The target is a GK1464-like domain-containing protein from Paenibacillus.

Target sequence: MTTTHNASTPLQAIEDELERSAARIMADFAVDSCVAFVGKEKEDRLHAGYSVRRGNDFILIRRLHAATAAGGYRPVEDRWTLEIDNRVAGEGYPDVEAALDAAGIFTRK

Starting nanobody, numbered sequentially: QVQLVESGGGLVQAGGSLRLSCAASGFTISDYPFHWYRQAPGKEREWVAAISISGRSTHYADSVKGRFTISRDNAKNTVYLQMNSLKPEDTAVYYCNVIKFRGDSTAQEYWGQGTQVTVSS

Predicted structure:
């Protein structure tokens, strides 16, 4: 049996991609922090997106992902859910920027 | 039952070091990112650090950058916070945090009870 130390798991792969986007959000928007977020619900379902801090608010911008036949995960929908302090504040946002705007988070410029 | 238990706090002189542990039970941490928070007396809880699932990405509040290091040991189901060059303003109760989703897609934050860190001048 061969063990490889270079392979990312499916969850790690999602997280790595989100970390790159989180860095862009942190650079472009007036937030205190933005980190990739992955929240497994069950083996074939997870929520992924961003954990954002603005002052004392805890903000999640997330969407549901489902397992694929190829062994990874893909978004079930192209729409984002906004949570503020563990409560859904809105659903159906077409992109992360729309969810940030709804949360009162504006570009740094 | 999901449970997080922080330990490793105590009284330490300024300039000293402590390592905090967050032992998880009721689930396997390998699929979850983790965060540390702290709350000083009379202040709001503030975010301190985050670690990715893989452990390859770490993030820190500006006030602790270069002094604190978050890490994980999935085999021990434990997350750590190494705190070096401690200052009196680091005095707080420290909490670890994870978010898990229930079968109905609702999010639940899980927090430990916290561990007190007191830094004397």
């Amino acid at each position: 049996m061969t063990t490889t130390h270079n392979a990312s798991t499916p969850l790690q792969a999602i997280e790595d991609e989100l970390e790159r986007s989180a860095a862009r959000i942190m650079a472009d928007f007036a937030v205190d922090s933005c980190v990739a977020f992955v929240g497994k619900e069950k083996e074939d379902r997870l929520h992924a997106g961003y954990s954002v801090r603005r002052g004392n608010d805890f903000i999640l911008i997330r969407r549901l992902h489902a397992a694929t036949a190829a062994g990874g995960y893909r978004p079930v929908e192209d729409r984002w859910t906004l949570e503020i302090d563990n409560r859904v504040a809105g659903e159906g946002y077409p992109d992360v920027e729309a969810a940030l705007d709804a949360a009162g988070i504006f570009t740094r410029k | 039952q999901v449970q997080l238990v922080e330990s490793g706090g105590g009284l330490v002189q300024a300039g000293g070091s402590l390592r905090l542990s967050c032992a998880a039970s009721g689930f396997t941490i390998s699929d979850y990112p983790f965060h540390w928070y702290r709350q000083a007396p009379g202040k709001e809880r503030e975010w301190v650090a985050a670690i990715s699932i893989s452990g390859r990405s770490t993030h820190y509040a500006d006030s602790v950058k270069g002094r604190f290091t978050i890490s994980r040991d999935n085999a021990k189901n434990t997350v750590y916070l190494q705190m070096n060059s401690l200052k009196p303003e680091d005095t707080a109760v420290y909490y670890c945090n994870v978010i898990k989703f229930r079968g109905d897609s609702t999010a639940q934050e899980y927090w430990g009870q916290g561990t007190q860190v007191t830094v004397s001048s």

All structures and effects on binding reported here were computed, not measured.

## Trial 1: R102S

R102S left predicted binding about the same, and the starting design remained the template. Arginine and serine at this CDR3 position both only grazed target Glu41, suggesting that the positive charge contributed little.

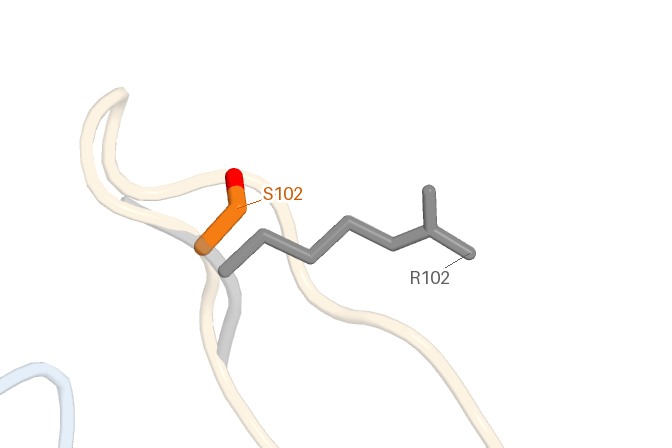
R102S, with no target residue near enough to draw; close-ups show old side chains in gray, new ones in orange and target residues in blue. In every panel, a dashed line is a polar contact in that particular model; the description keeps to bonds found in a majority of the models.

## Trial 2: R56Q

The predicted outcome for R56Q was a loss against the template. Arg56 in CDR2 had formed a salt bridge with target Asp16, which neutral glutamine cannot reproduce. The bridge may have steadied the starting pose, but the variant could not be placed reliably.

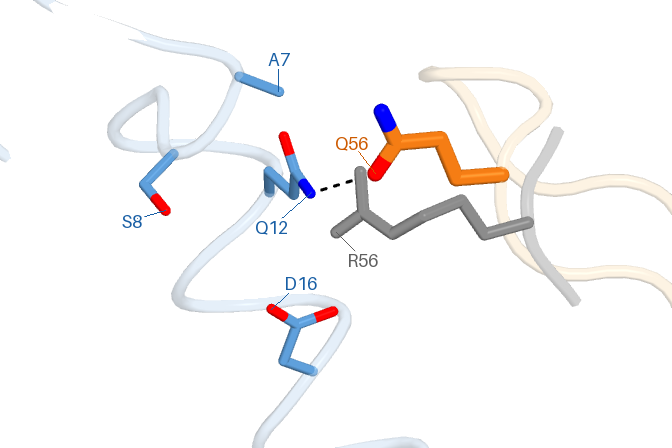
R56Q with target Ala7, Ser8, Gln12 and Asp16.

## Trial 3: H59L

H59L yielded a looser predicted binder. His59 in CDR2 had hydrogen-bonded to target Glu19 and rested against target Val35. Leucine's side chain cannot hydrogen-bond, a possible explanation, although the variant's pose was too uncertain to confirm it.

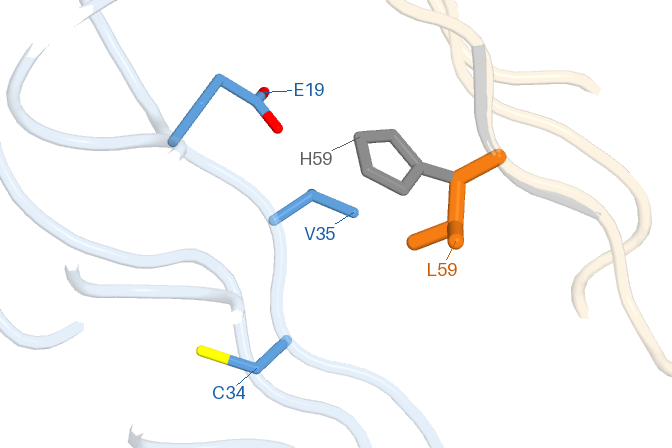
H59L laid onto the template's pose, with target Glu19, Cys34 and Val35.

## Trial 4: A107F

With A107F, predicted binding improved, and the variant became the template. Ala107 in CDR3 had scarcely reached target Glu83. Phenylalanine lay against the target's Phe37, Gly39, His47, Leu60 and Arg62, and its backbone hydrogen-bonded to Glu83. The ring probably covered a patch of sheet that alanine was too small to fill. The pose also shifted, giving binder Glu109 a salt bridge with target Arg53.

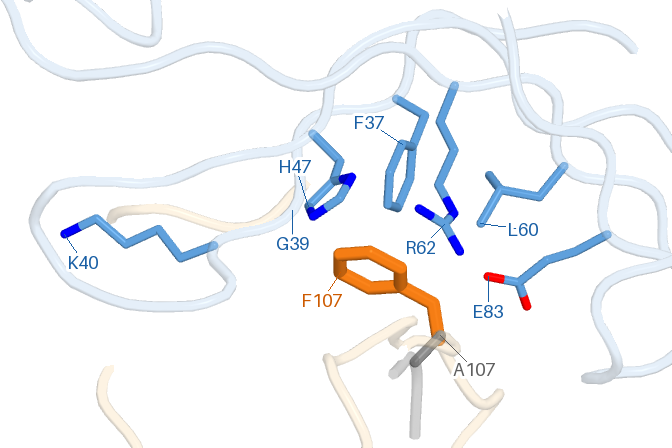
A107F with target Phe37, Gly39, Lys40, His47, Leu60, Arg62 and Glu83.

## Trial 5: I53P/E109L

For I53P/E109L, the computed outcome was a loss. In CDR2, proline gave up Ile53's packing against target Leu11 and Val38 and, having no amide hydrogen, its backbone bond to target Glu15. In CDR3, Leu109 stayed against target Phe58 but lacked the salt bridge to target Arg53. Either edit could have been responsible.

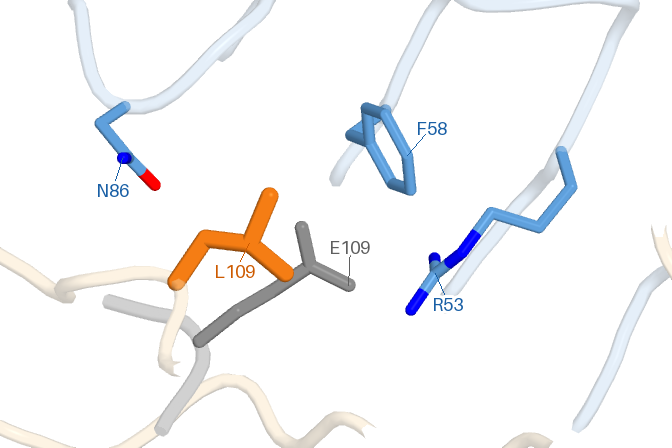
E109L with target Arg53, Phe58 and Asn86.

## Trial 6: S52Y/S105D

S52Y/S105D gave a tighter predicted binder and was carried forward. Ser52 in CDR2 had touched only target Glu15, whereas tyrosine also reached Ala36 and hydrogen-bonded to Glu19. In CDR3, Asp105 kept serine's backbone bond to target Arg62 and added a salt bridge to it, while approaching the like charges of target Glu41 and Glu91. Neither edit's share was isolated.

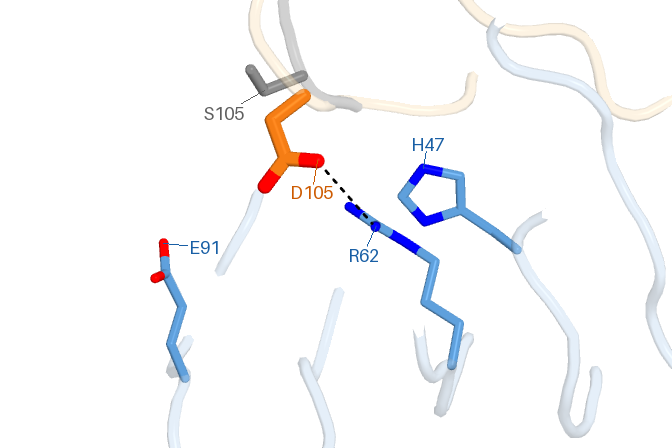
S105D with target His47, Arg62 and Glu91.

## Trial 7: F107L

Predicted binding worsened sharply with F107L. Leucine still met the target's Phe37, Gly39 and His47, but lost Lys40, Leu60, Arg62 and the backbone bond to Glu83. Hydrophobicity alone seemed insufficient at this CDR3 position, where the broad, flat ring had spanned more of the sheet.

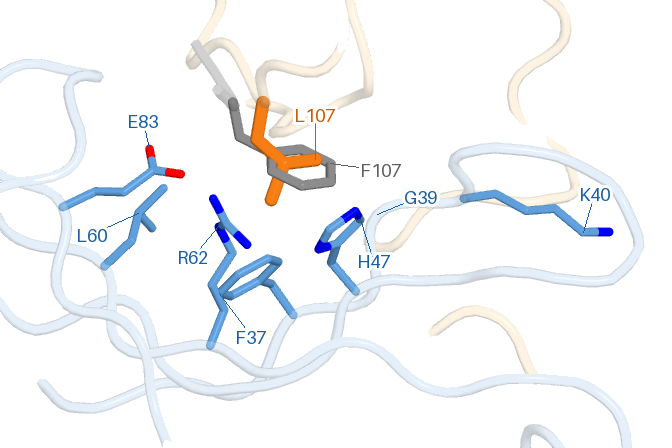
F107L with target Phe37, Gly39, Lys40, His47, Leu60, Arg62 and Glu83.

## Trial 8: P33S

The predicted result of P33S was a large gain, making this the new template. Pro33 in CDR1 had simply rested against target Val38. Serine bonded to that residue's backbone through both its own backbone and its hydroxyl. Binder Asp31 and Tyr32 also gained hydrogen bonds to the backbone of target Lys40, although Asp31 lost its salt bridge there. Replacing proline, which has no backbone NH, probably let CDR1 pair with the target strand.

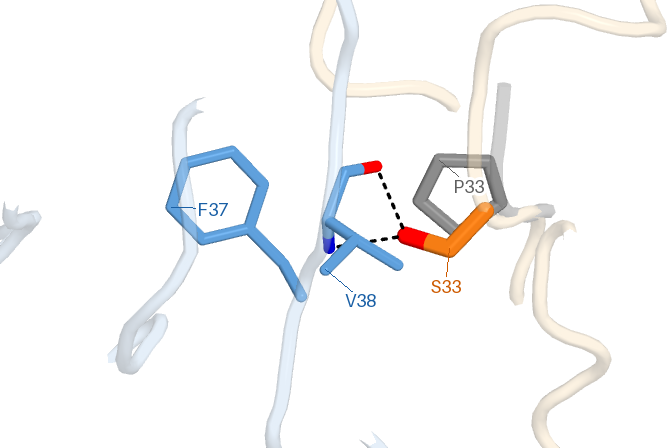
P33S with target Phe37 and Val38.

## Trial 9: Y32T/S57Y

Y32T/S57Y produced a much looser predicted binder. In CDR1, threonine exchanged Tyr32's contacts with target Gly39 and the Lys40 backbone for a bond to the Val38 backbone. In CDR2, Tyr57 lay along the target helix and kept serine's hydrogen bond to Asp16, but not that to Glu15. Neighbouring binder Ser54 lost target Leu11 and Gln12. Crowding in CDR2, poorer CDR1 packing or both may have contributed.

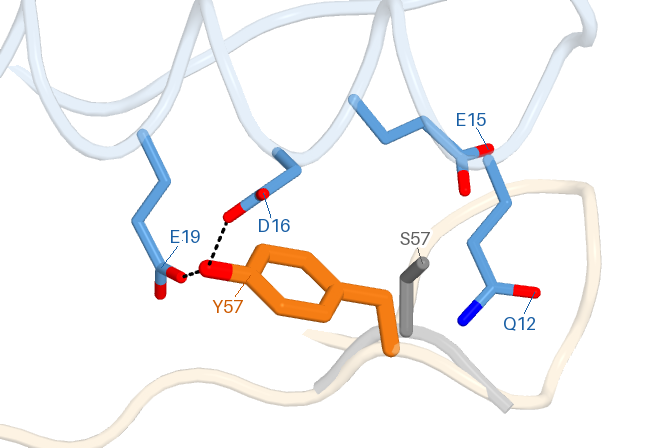
S57Y with target Gln12, Glu15, Asp16 and Glu19.

## Trial 10: S57N/D105A

Predicted binding held under S57N/D105A, and the template was retained. Asn57 preserved serine's hydrogen bonds to target Glu15 and Asp16. Ala105 kept the backbone bond to target Arg62 and removed a negative charge near target Glu41. Asp105 no longer formed its salt bridge in this template, so its side chain may have been dispensable.

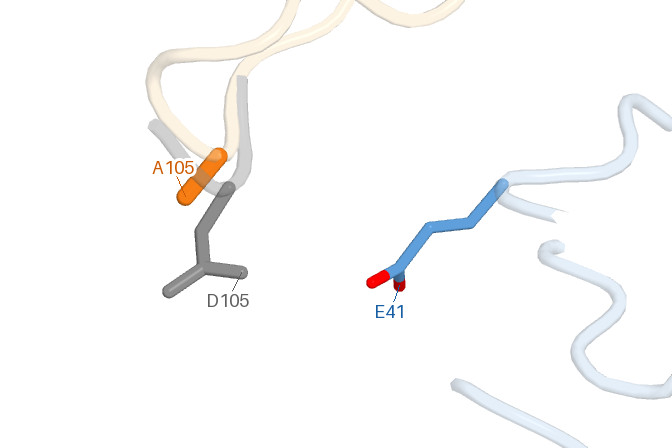
D105A with target Glu41.

## Trial 11: F107P

The modelled outcome for F107P was a large loss. Proline touched target Leu60 and Glu83 but gave up Phe37, Gly39, His47, Arg62 and the backbone bond to Glu83. As with alanine and leucine, incomplete coverage of the sheet was a likely cause, perhaps compounded by proline's constrained backbone.

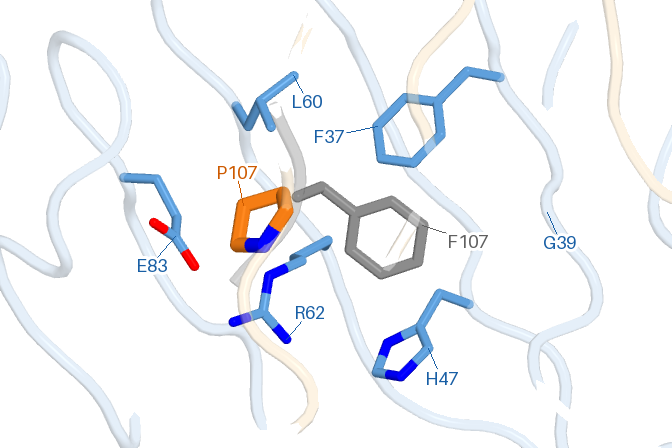
F107P with target Phe37, Gly39, His47, Leu60, Arg62 and Glu83.

## Trial 12: H35V

H35V gave a binder predicted to match the template, and was not kept. His35 in CDR1 had packed against target Val35 and hydrogen-bonded to the backbone of target Ala36, while the shorter valine hardly reached the target. The contacts did not explain why this cost so little.

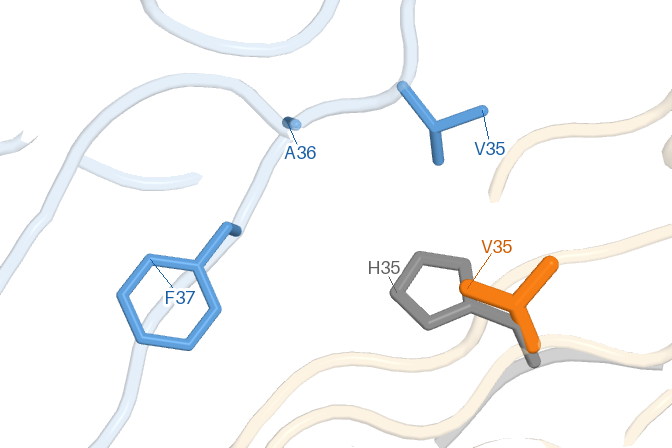
H35V with target Val35, Ala36 and Phe37.

## Trial 13: D31T/F101M

With D31T/F101M, predicted binding fell steeply. Thr31 in CDR1 retained aspartate's backbone pairing with target Lys40 and added a hydrogen bond. Met101 in CDR3 kept phenylalanine's contact with target Glu41 and also reached His47. These contacts did not account for the decline. Losses elsewhere may have mattered, including binder Tyr32's bond to target Lys40 and binder Phe107's contact with target Gly39.

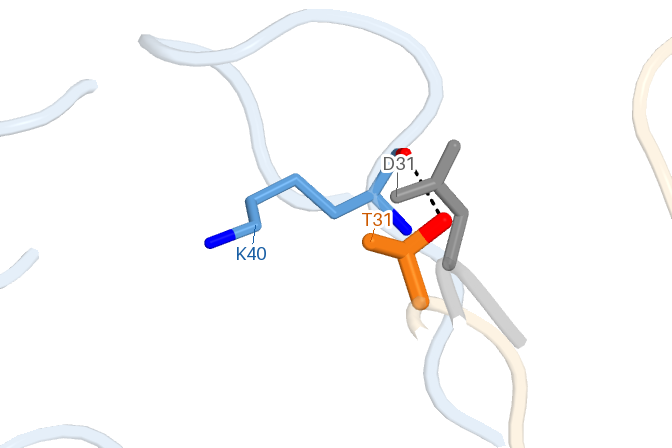
D31T with target Lys40.

## Trial 14: I53R

The computed outcome for I53R was a large loss. Arginine retained isoleucine's contacts with target Leu11, Val38 and Glu15, lost Lys40, and extended to Leu46 and Tyr73. Binder Tyr52 and Ser54 lost their packing against target Val38 and Leu11, respectively. A long, charged side chain probably suited this largely nonpolar site between helix and sheet poorly.

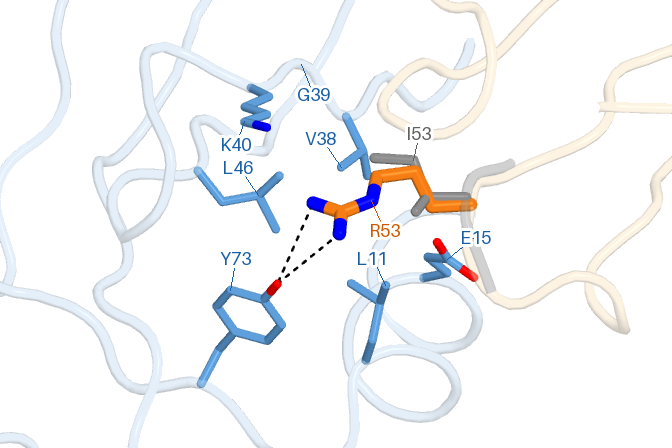
I53R with target Leu11, Glu15, Val38, Gly39, Lys40, Leu46 and Tyr73.

## Trial 15: S33N

S33N yielded a weaker predicted binder. Asparagine packed against target Val38 without serine's hydrogen bonds to its backbone, and binder Tyr32 lost its hold on target Gly39 and Lys40. An available backbone NH was apparently not enough; close strand pairing probably also required a small side chain.

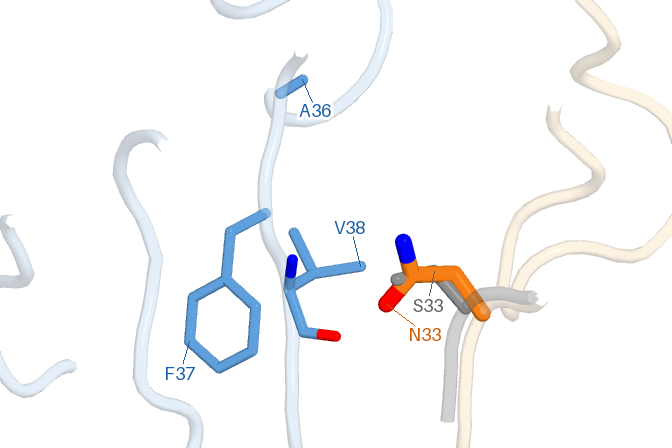
S33N with target Ala36, Phe37 and Val38.

## Trial 16: Y52F/R56N

Predicted binding was essentially unchanged by Y52F/R56N, so the template stood. Phe52 kept tyrosine's packing against target Glu15, Ala36 and Val38 and traded Glu19 for Phe37, suggesting that the ring mattered more than the hydroxyl. Arg56 no longer bridged to target Asp16 and, like asparagine, only brushed Gln12, which may explain why it could now be replaced.

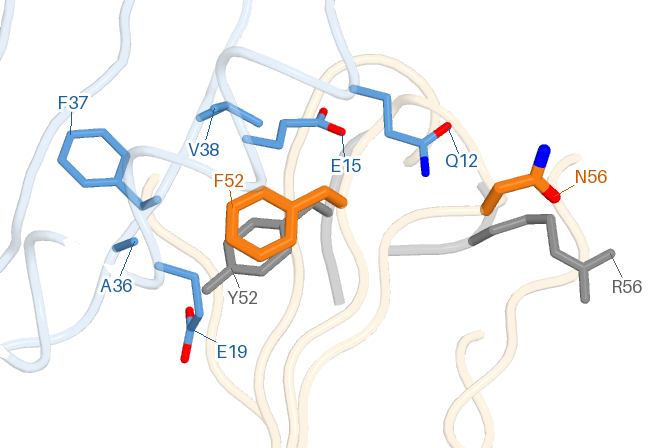
Y52F/R56N with target Gln12, Glu15, Glu19, Ala36, Phe37 and Val38.

## Trial 17: I53G

For I53G, the prediction was a large loss. Glycine kept the backbone bond to target Glu15 but had no side chain to pack against Leu11, Val38 or Lys40. Binder Asp31 also lost its backbone pairing with target Lys40. Together with the proline and arginine variants, this pointed to a need for a branched, nonpolar side chain.

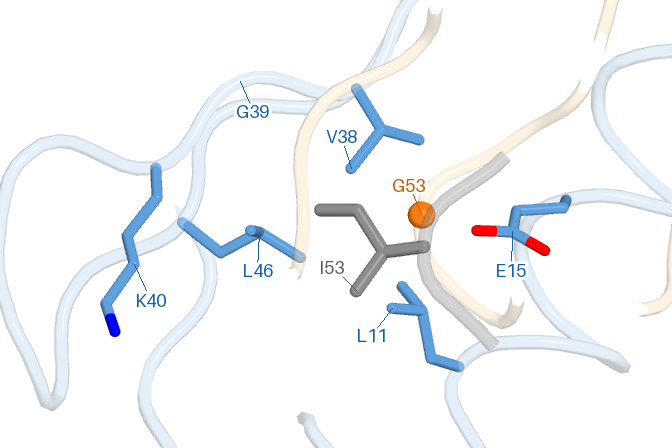
I53G with target Leu11, Glu15, Val38, Gly39, Lys40 and Leu46.

## Best design and target preferences

The best design came from trial 8 and carried P33S/S52Y/S105D/A107F. It had a confidently modelled interface and was predicted to bind far better than the starting nanobody.

Final sequence: QVQLVESGGGLVQAGGSLRLSCAASGFTISDYSFHWYRQAPGKEREWVAAIYISGRSTHYADSVKGRFTISRDNAKNTVYLQMNSLKPEDTAVYYCNVIKFRGDDTFQEYWGQGTQVTVSS

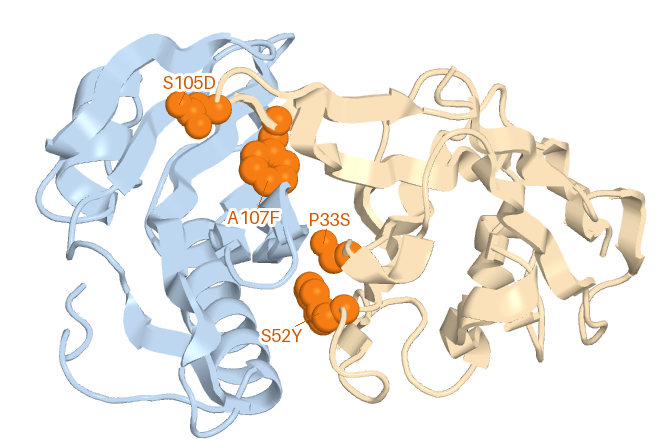
The final complex, with the target in pale blue, the binder in pale orange and side chains that differ from the start as orange spheres.

The predictions favored phenylalanine at binder position 107, covering the target sheet around Phe37, His47 and Leu60; alanine, leucine and proline did worse. They favored serine over proline or asparagine at 33, where CDR1 paired with the target backbone from Val38 to Lys40. At 53, they favored isoleucine against target Leu11 and Val38 over glycine or arginine.

Paired edits gave weaker support for an aromatic ring at binder position 52, a small hydrogen-bonding residue at 57 facing target Glu15 and Asp16, and retention of Asp31, Tyr32, Phe101 and Glu109. Leucine at 59 was disfavored in the starting pose. Positions 35, 56, 102 and 105 tolerated the substitutions tried in at least one template, although losing Arg56 was unfavorable while it bridged to target Asp16. Overall, the predictions argued against underfilling the sites at 53 and 107, placing a charge at 53, or disturbing the CDR1 backbone pairing.